# Reading the interface of a minibinder against a bacterial hydrolase

The target is L-2-amino-thiazoline-4-carboxylic acid hydrolase from Deltaproteobacteria bacterium RBG_13_47_9, or possibly one domain of it.

Target sequence: MAFENITKEELIEKKTDARARDFIMLTKILISQVGKEKAKELIKKARWDAYYQRGKEAAKRAGNPKDLDSYIEKYYFEEVPVTVPWIAPLNWVERTSKKAIWRESSYCLGEALNKLGDDEIREIAKEAFCVHDIAWANGFNPDIKMHYSKIFYNGDNCCECIIKI

Starting binder, 66 residues: MFKFKNFSKNKKESFEILLAAIERILKSYEKFDEDTKDNFDAFDFLEEFIIDIRELVKVLKEYFLS

Predicted starting complex, target first:
Amino acid sequence: MAFENITKEELIEKKTDARARDFIMLTKILISQVGKEKAKELIKKARWDAYYQRGKEAAKRAGNPKDLDSYIEKYYFEEVPVTVPWIAPLNWVERTSKKAIWRESSYCLGEALNKLGDDEIREIAKEAFCVHDIAWANGFNPDIKMHYSKIFYNGDNCCECIIKI
Amino acid sequence: MFKFKNFSKNKKESFEILLAAIERILKSYEKFDEDTKDNFDAFDFLEEFIIDIRELVKVLKEYFLS
Repeated sequence: MAFENITKEELIEKKTDARARDFIMLTKILISQVGKEKAKELIKKARWDAYYQRGKEAAKRAGNPKDLDSYIEKYYFEEVPVTVPWIAPLNWVERTSKKAIWRESSYCLGEALNKLGDDEIREIAKEAFCVHDIAWANGFNPDIKMHYSKIFYNGDNCCECIIKI
Repeated sequence: MFKFKNFSKNKKESFEILLAAIERILKSYEKFDEDTKDNFDAFDFLEEFIIDIRELVKVLKEYFLS
């Protein structure tokens, strides 16, 4: 029953929910040890440092390009498909040489945290955990400006990201 | 303020609690990966999570043990 006749999408959802539950448990324990604000700081540092370093290394391998298209190709079309091959392609609402907008429509860790977490977890996920795309972009090219215009944690039906250079 | 008179001991205990939780999670993931190896490329799923956990452990060590 659990894994018999399960679709790939159902298995992805089960694995993602399990990760979300583990994140929630670790975060609540961390809060109990250091308080909410320090927990946010430590989680954000861990996520930011890891992705920032990977973005910086990717830029070096690519010859330190400065254009927006190079960032989009190296992150969304090379890095992400290798590291998370089960993720559905993003919906590119806009993509010019100076601006891009994407919407995420597939089930992801952020959606699982929004579903399974309480208000405290949603706050931490929004402010500290779900910063990895921005960190990678800043490591790759610090002139890239990026923000989420829609996020699950604010009650939107998707995450939407605006990227400018 | 009173809670922090024995600061170094309390921080070590806090770190040990967090490490125990992390170890339990990693063991759970190894079992889940083994149970699903035929249905999905669980290695890629586990690899991403291990990278995130490794960086978290680095940050916790720096805060609690430095």

The binder's first helix lies along the target from F3 to Q33, its loop reaches target P85 and W86, and its second helix runs past target K38 to A50. All structures and binding effects here are computational judgments from a model, not measurements. Each variant is built on and compared with the reference, the best design so far.

## 1. E48I and F64V

In the binder's second helix, E48 forms a salt bridge with target R19, and F64 rests on target L30 and V34. What happens with E48I and F64V?

Prediction: The variant scores far below the reference and has no reliable pose. Losing the charge, the ring or both could be responsible.

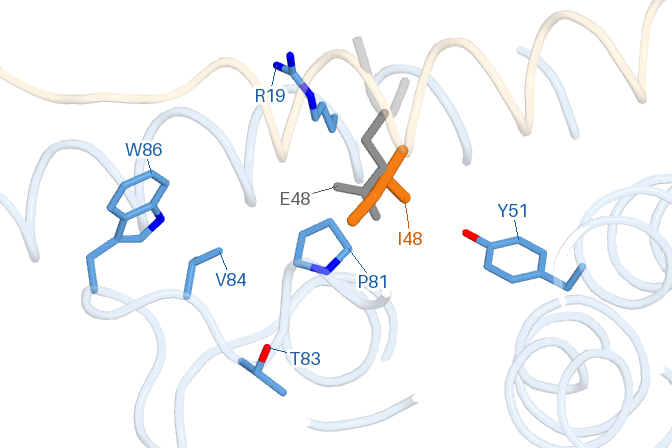
E48I near target R19, T83 and V84, with the old side chain gray, the new one orange and target residues blue. These views use one predicted model apiece and draw its polar contacts as dashes; the text goes by what most predictions agree on, which may be fewer bonds.

## 2. I17V and F64M

Binder I17, in the first helix, grazes target I29 and Q33. How does I17V fare alongside F64M, a flexible replacement against target L30 and V34?

Prediction: This is a much poorer predicted binder, again without a dependable pose. Both variants so far remove F64, suggesting that its ring matters, though neither isolates it.

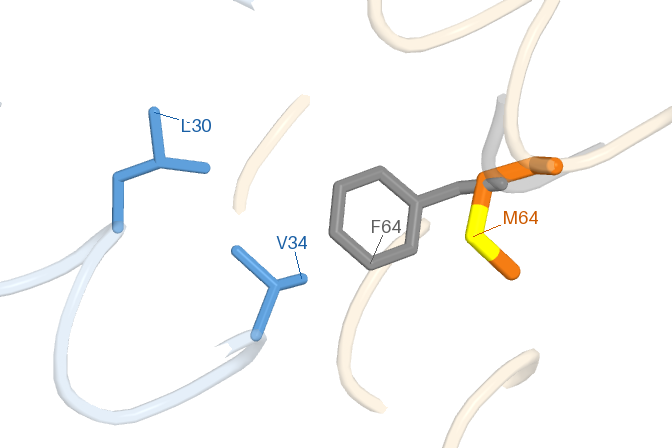
F64M beside target L30 and V34.

## 3. I25Y and N39F

Along the first helix, I25 sits against target D22, M25 and L26, while N39 brushes target F3, I6 and L11. What do the rings of I25Y and N39F do?

Prediction: Predicted affinity decreases. Y25 keeps the same partners, F39 finds no steady one, and binder F32 loses target F3. The extra bulk apparently adds no useful packing.

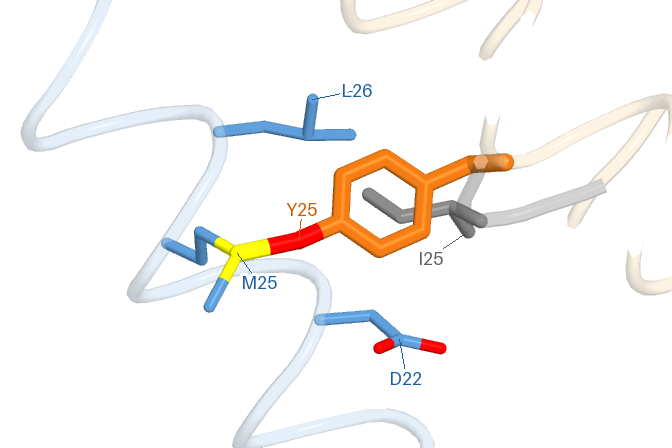
I25Y beside target D22, M25 and L26.

## 4. F49I and E62R

In the second helix, F49 leans on target R19 and E62 skims target K45. How are F49I and the charge reversal E62R received?

Prediction: The pair is predicted to be tolerated, and the reference stands. I49 still meets R19, so an aliphatic group may suffice there. R62 has no lasting target contact.

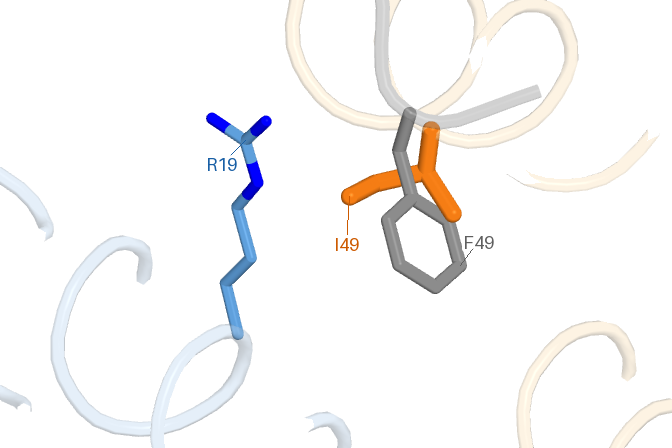
F49I beside target R19.

## 5. S14N and L18I

Early in the first helix, S14 hydrogen-bonds to target Q33 and L18 lies on target I29 and L30. What follows from S14N and L18I?

Prediction: The variant is inferior by the score. N14 bonds to the Q33 backbone, I18 trades I29 for Q33, and binder I25 loses target L26. Hydrophobic packing along this helix probably suffers.

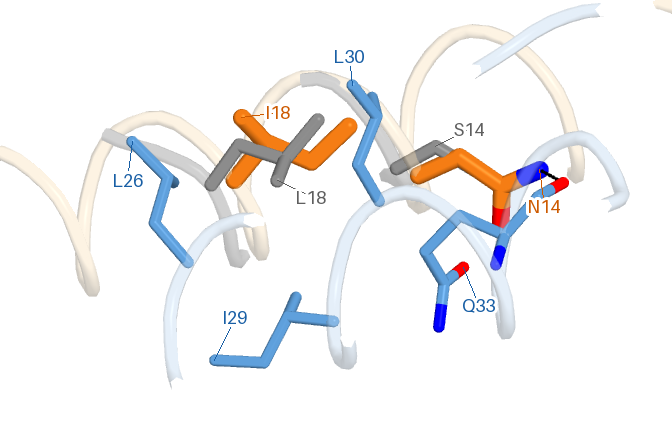
S14N and L18I near target I29, L30 and Q33.

## 6. S14H and F40M

S14H alters the partner of target Q33, and F40M replaces a loop ring lying on target K8, L11 and I12. What is the effect?

Prediction: The pair is predicted to be severely damaging, and the model cannot place the binder with confidence. Histidine may crowd Q33, or methionine may cover the loop's patch less well.

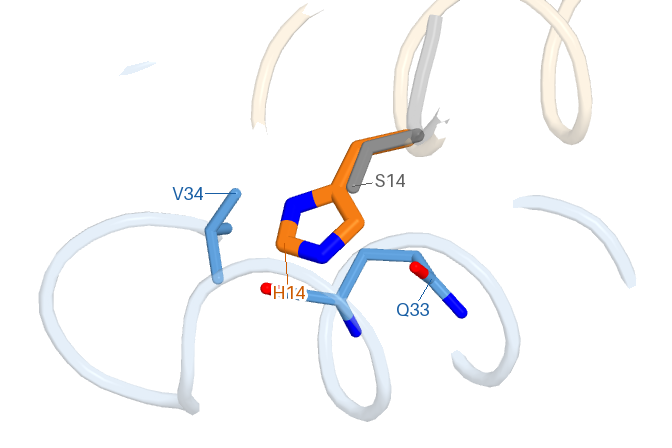
S14H beside target Q33 and V34.

## 7. K5F and Y29F

In the first helix, K5 has no steady target partner. Y29 lies against target R19 and D22, hydrogen-bonding to D22 and the R19 backbone. Which way do K5F and Y29F move the score?

Prediction: The variant scores above the reference and replaces it, so both replacements carry forward. F29 retains only its packing on R19, and F5 makes no steady contact. The contacts do not explain the gain, although a partly buried hydroxyl may cost more in lost hydration than its bonds repay.

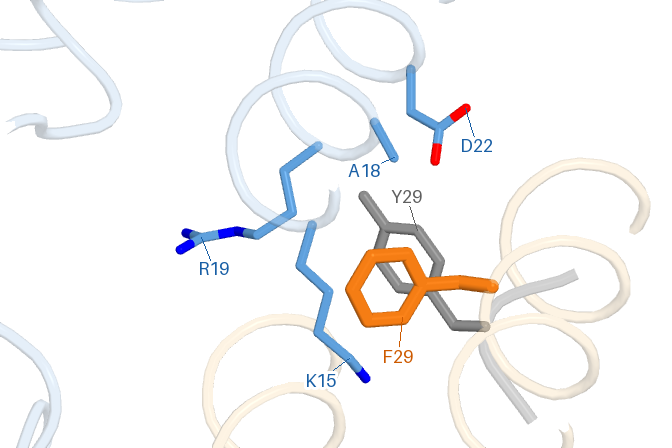
Y29F near target R19 and D22.

## 8. S14Y and I17L

Binder S14 and I17 both touch target Q33 in this reference. How do S14Y and I17L compare?

Prediction: Predicted affinity decreases sharply, with no trustworthy pose. Asparagine, histidine and tyrosine at position 14 all appear in poorer variants, hinting at limited room, though each comes with another replacement.

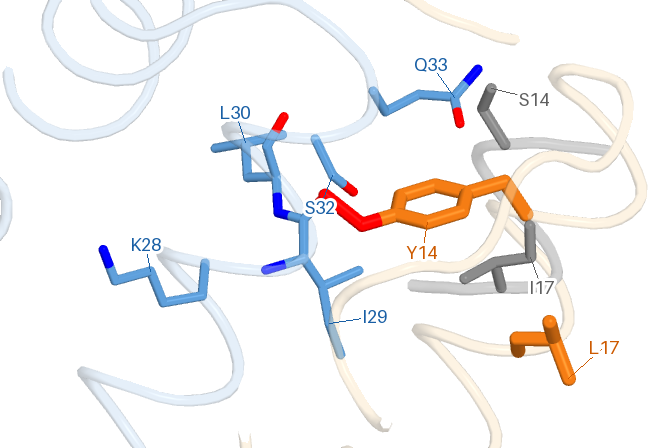
S14Y and I17L near target I29 and Q33.

## 9. L18W and T36W

L18 covers target I29 and L30. Farther along the helix, T36 touches target F3 and L11 and hydrogen-bonds to target K15. What do L18W and T36W bring?

Prediction: The variant is far inferior by the score. W18 trades L30 for target L26, bonding to its backbone, while W36 gains target I6 but loses the K15 bond. Binder L56 shifts from target L26 to I43, suggesting that the added bulk disturbs how the helices sit.

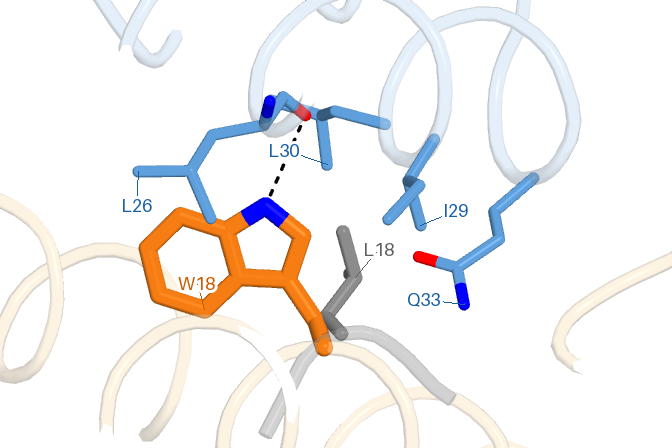
L18W near target L26, I29 and L30.

## 10. L18W and F32Q

L18W again replaces the leucine on target I29 and L30, now with F32Q, where the old ring meets target K14 and K15. What results?

Prediction: The design scores far below the reference. W18 adds target L26, Q32 hardly reaches K15, and binder S14 loses its bond to target Q33. Binder L56 leaves L26 again, so the shared tryptophan plausibly displaces it.

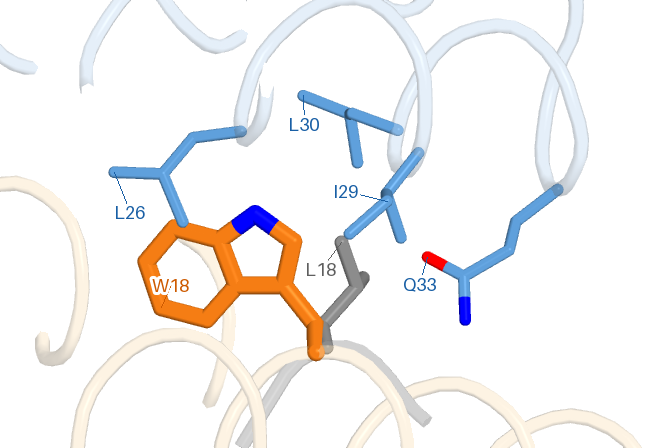
L18W among target L26, I29 and L30.

## 11. F40Y and D52F

Loop residue F40 rests on target K8 and L11, and D52 in the second helix forms a salt bridge with target R47. How do F40Y and D52F fare?

Prediction: This is a better predicted binder and becomes the reference, carrying both replacements forward. Y40 keeps its packing, adds target T7 and hydrogen-bonds to the backbone of target I6 and K8. F52 nestles among target F23, I43, A46, R47 and F129, a largely hydrophobic pocket that probably suits a ring better than a carboxylate. Either replacement could supply the gain.

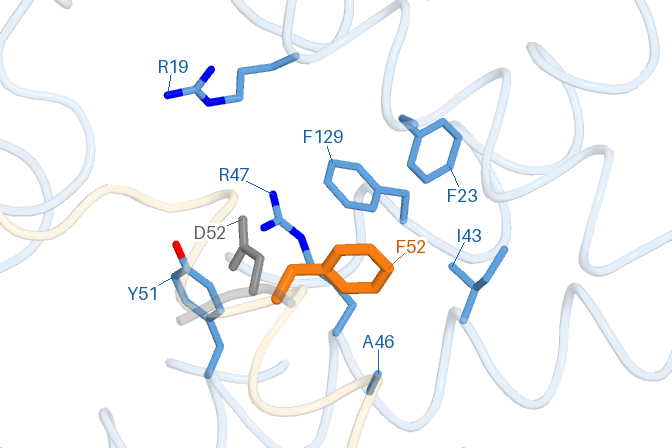
D52F among target F23, I43, A46, R47 and F129.

## 12. L18E and Y63L

L18 still covers target I29 and L30, while Y63, near the binder's end, lies on target K38 and L42. What about L18E with Y63L?

Prediction: The pair is predicted to be highly damaging, and no credible pose emerges. A charge against hydrophobic side chains is a likely cost, and losing the tyrosine may add to it.

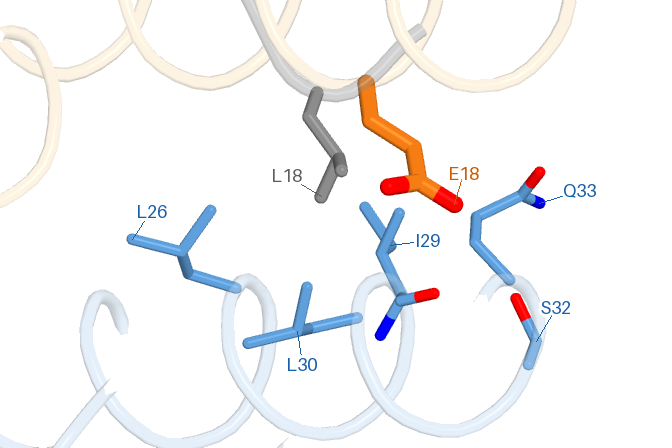
L18E near target I29 and L30, with the variant overlaid on the reference pose.

## 13. F43W and E55D

Loop residue F43 touches target K8 and P85. In the second helix, E55 lies on target A46 and A50, close to the like-charged target D49. What do F43W and E55D change?

Prediction: The score is about level, and the reference stays. D55 leaves D49 and forms a salt bridge with target R54, while W43 has no steady partner. A gain and a loss may cancel.

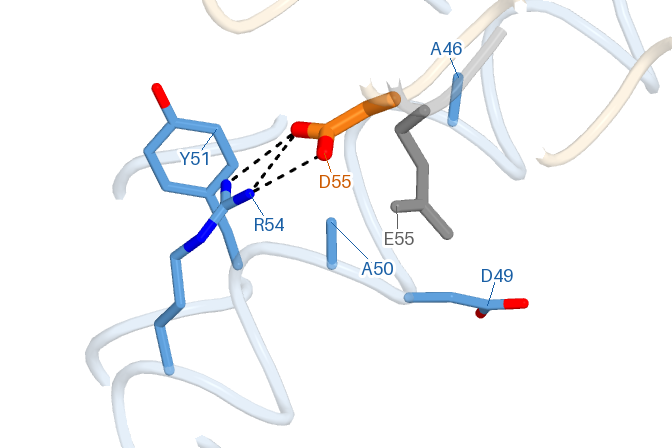
E55D near target D49, A50 and R54.

## 14. F52Q and L56M

F52 occupies the pocket by target F23 and F129, and nearby L56 touches target L26 and A46. How does F52Q with L56M perform?

Prediction: The variant is a poorer predicted binder. Q52 hydrogen-bonds to target R19 and R47 but gives up the pocket packing, and M56 trades L26 for target I43. As with aspartate earlier, polar bonds at 52 seem worth less than a buried ring.

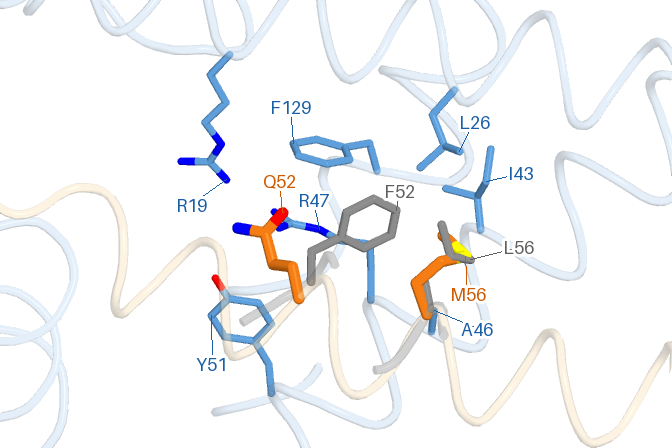
F52Q and L56M near target R19, I43, R47 and F129.

## 15. E48D and L60E

E48 now forms a salt bridge with target R47, touches target V84 and makes a backbone hydrogen bond with target T83. L60, later in that helix, grazes target L30 and L42. What comes of E48D and L60E?

Prediction: Predicted affinity decreases steeply, and the pose is uncertain. Aspartate may be too short for the bridge, while E60 would bring charge toward hydrophobic surface.

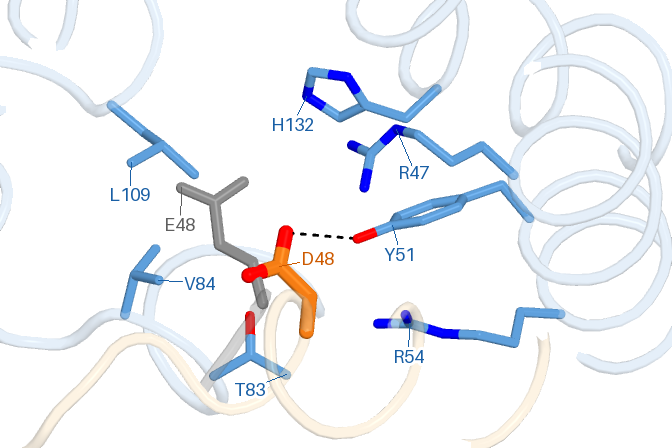
E48D near target R47, T83 and V84.

## 16. N39K and F43V

Just before the loop, N39 hydrogen-bonds to the backbone of target F3, while F43 touches target K8 and P85. What is expected of N39K and F43V?

Prediction: Both together are predicted to be tolerated, leaving the reference in place. K39 preserves the bond, and V43 settles on target K8, L11, I12 and K15, while binder Y40 loses L11. The loop seems to have alternative ways to pack.

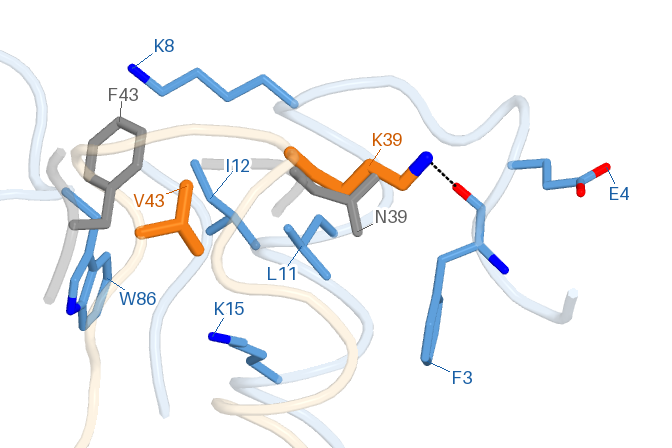
N39K and F43V near target F3, K8, L11 and I12.

## 17. D33L and L46I

D33 in the first helix forms a salt bridge with target K15, and loop residue L46 has no steady partner. What happens with D33L and L46I?

Prediction: Predicted affinity is essentially unchanged, so neither is kept. L33 loses steady contact, and I46 only brushes target V82, T83 and P85. The bridge may contribute little.

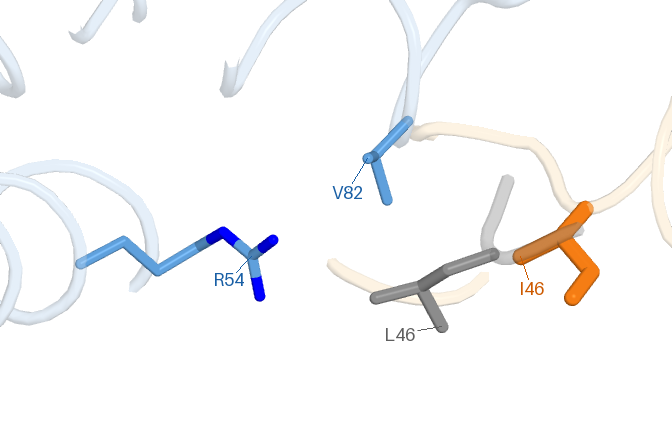
L46I near target R54 and V82.

## 18. D33W and L46M

Starting again from D33 paired with target K15, and L46 without a steady partner, how do D33W and L46M compare?

Prediction: The variant scores alongside the reference, which is retained. W33 finds no lasting contact and M46 merely skims K15, again suggesting a dispensable bridge.

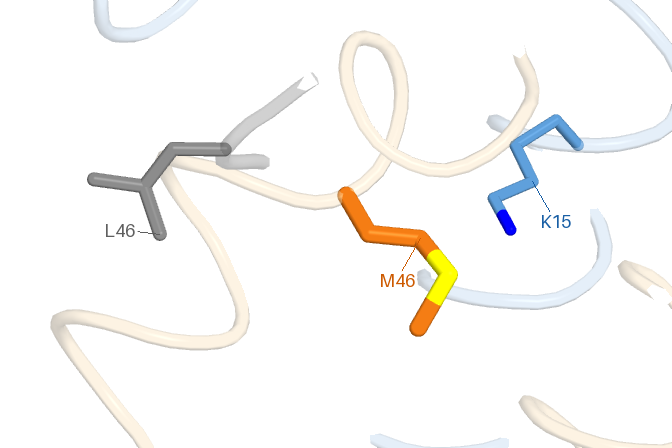
L46M near target K15, with the old binder overlaid on the new pose.

## What the target wants

The best design is variant 11, carrying K5F, Y29F, F40Y and D52F. It scores far above the start, with a confidently predicted interface.

Final sequence: MFKFFNFSKNKKESFEILLAAIERILKSFEKFDEDTKDNYDAFDFLEEFIIFIRELVKVLKEYFLS

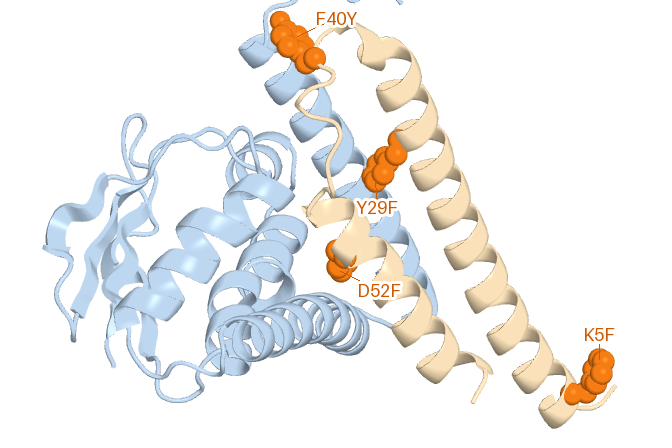
The final complex, with the target pale blue, the binder pale orange and side chains that differ from the start as orange spheres.

Because replacements come in pairs, preferences at single positions are inferences. The predictions favor phenylalanine at binder position 52 in the pocket by target F23 and F129, tyrosine at 40 reaching the backbone of target I6 and K8, and phenylalanine at 29 against target R19. They favor keeping the binder's aliphatic L18, I25 and L56 along target L26 to L30, small S14 beside target Q33, and E48 within reach of target R47. Binder Y63 and F64 appear best left aromatic, against target L42 and V34 respectively.

Binder positions 33, 43, 46, 49, 55 and 62 look more permissive. The predictions argue against enlarging 14, putting tryptophan at 18, making 52 polar, or placing charge at 18 or 60, where the target offers hydrophobic surface.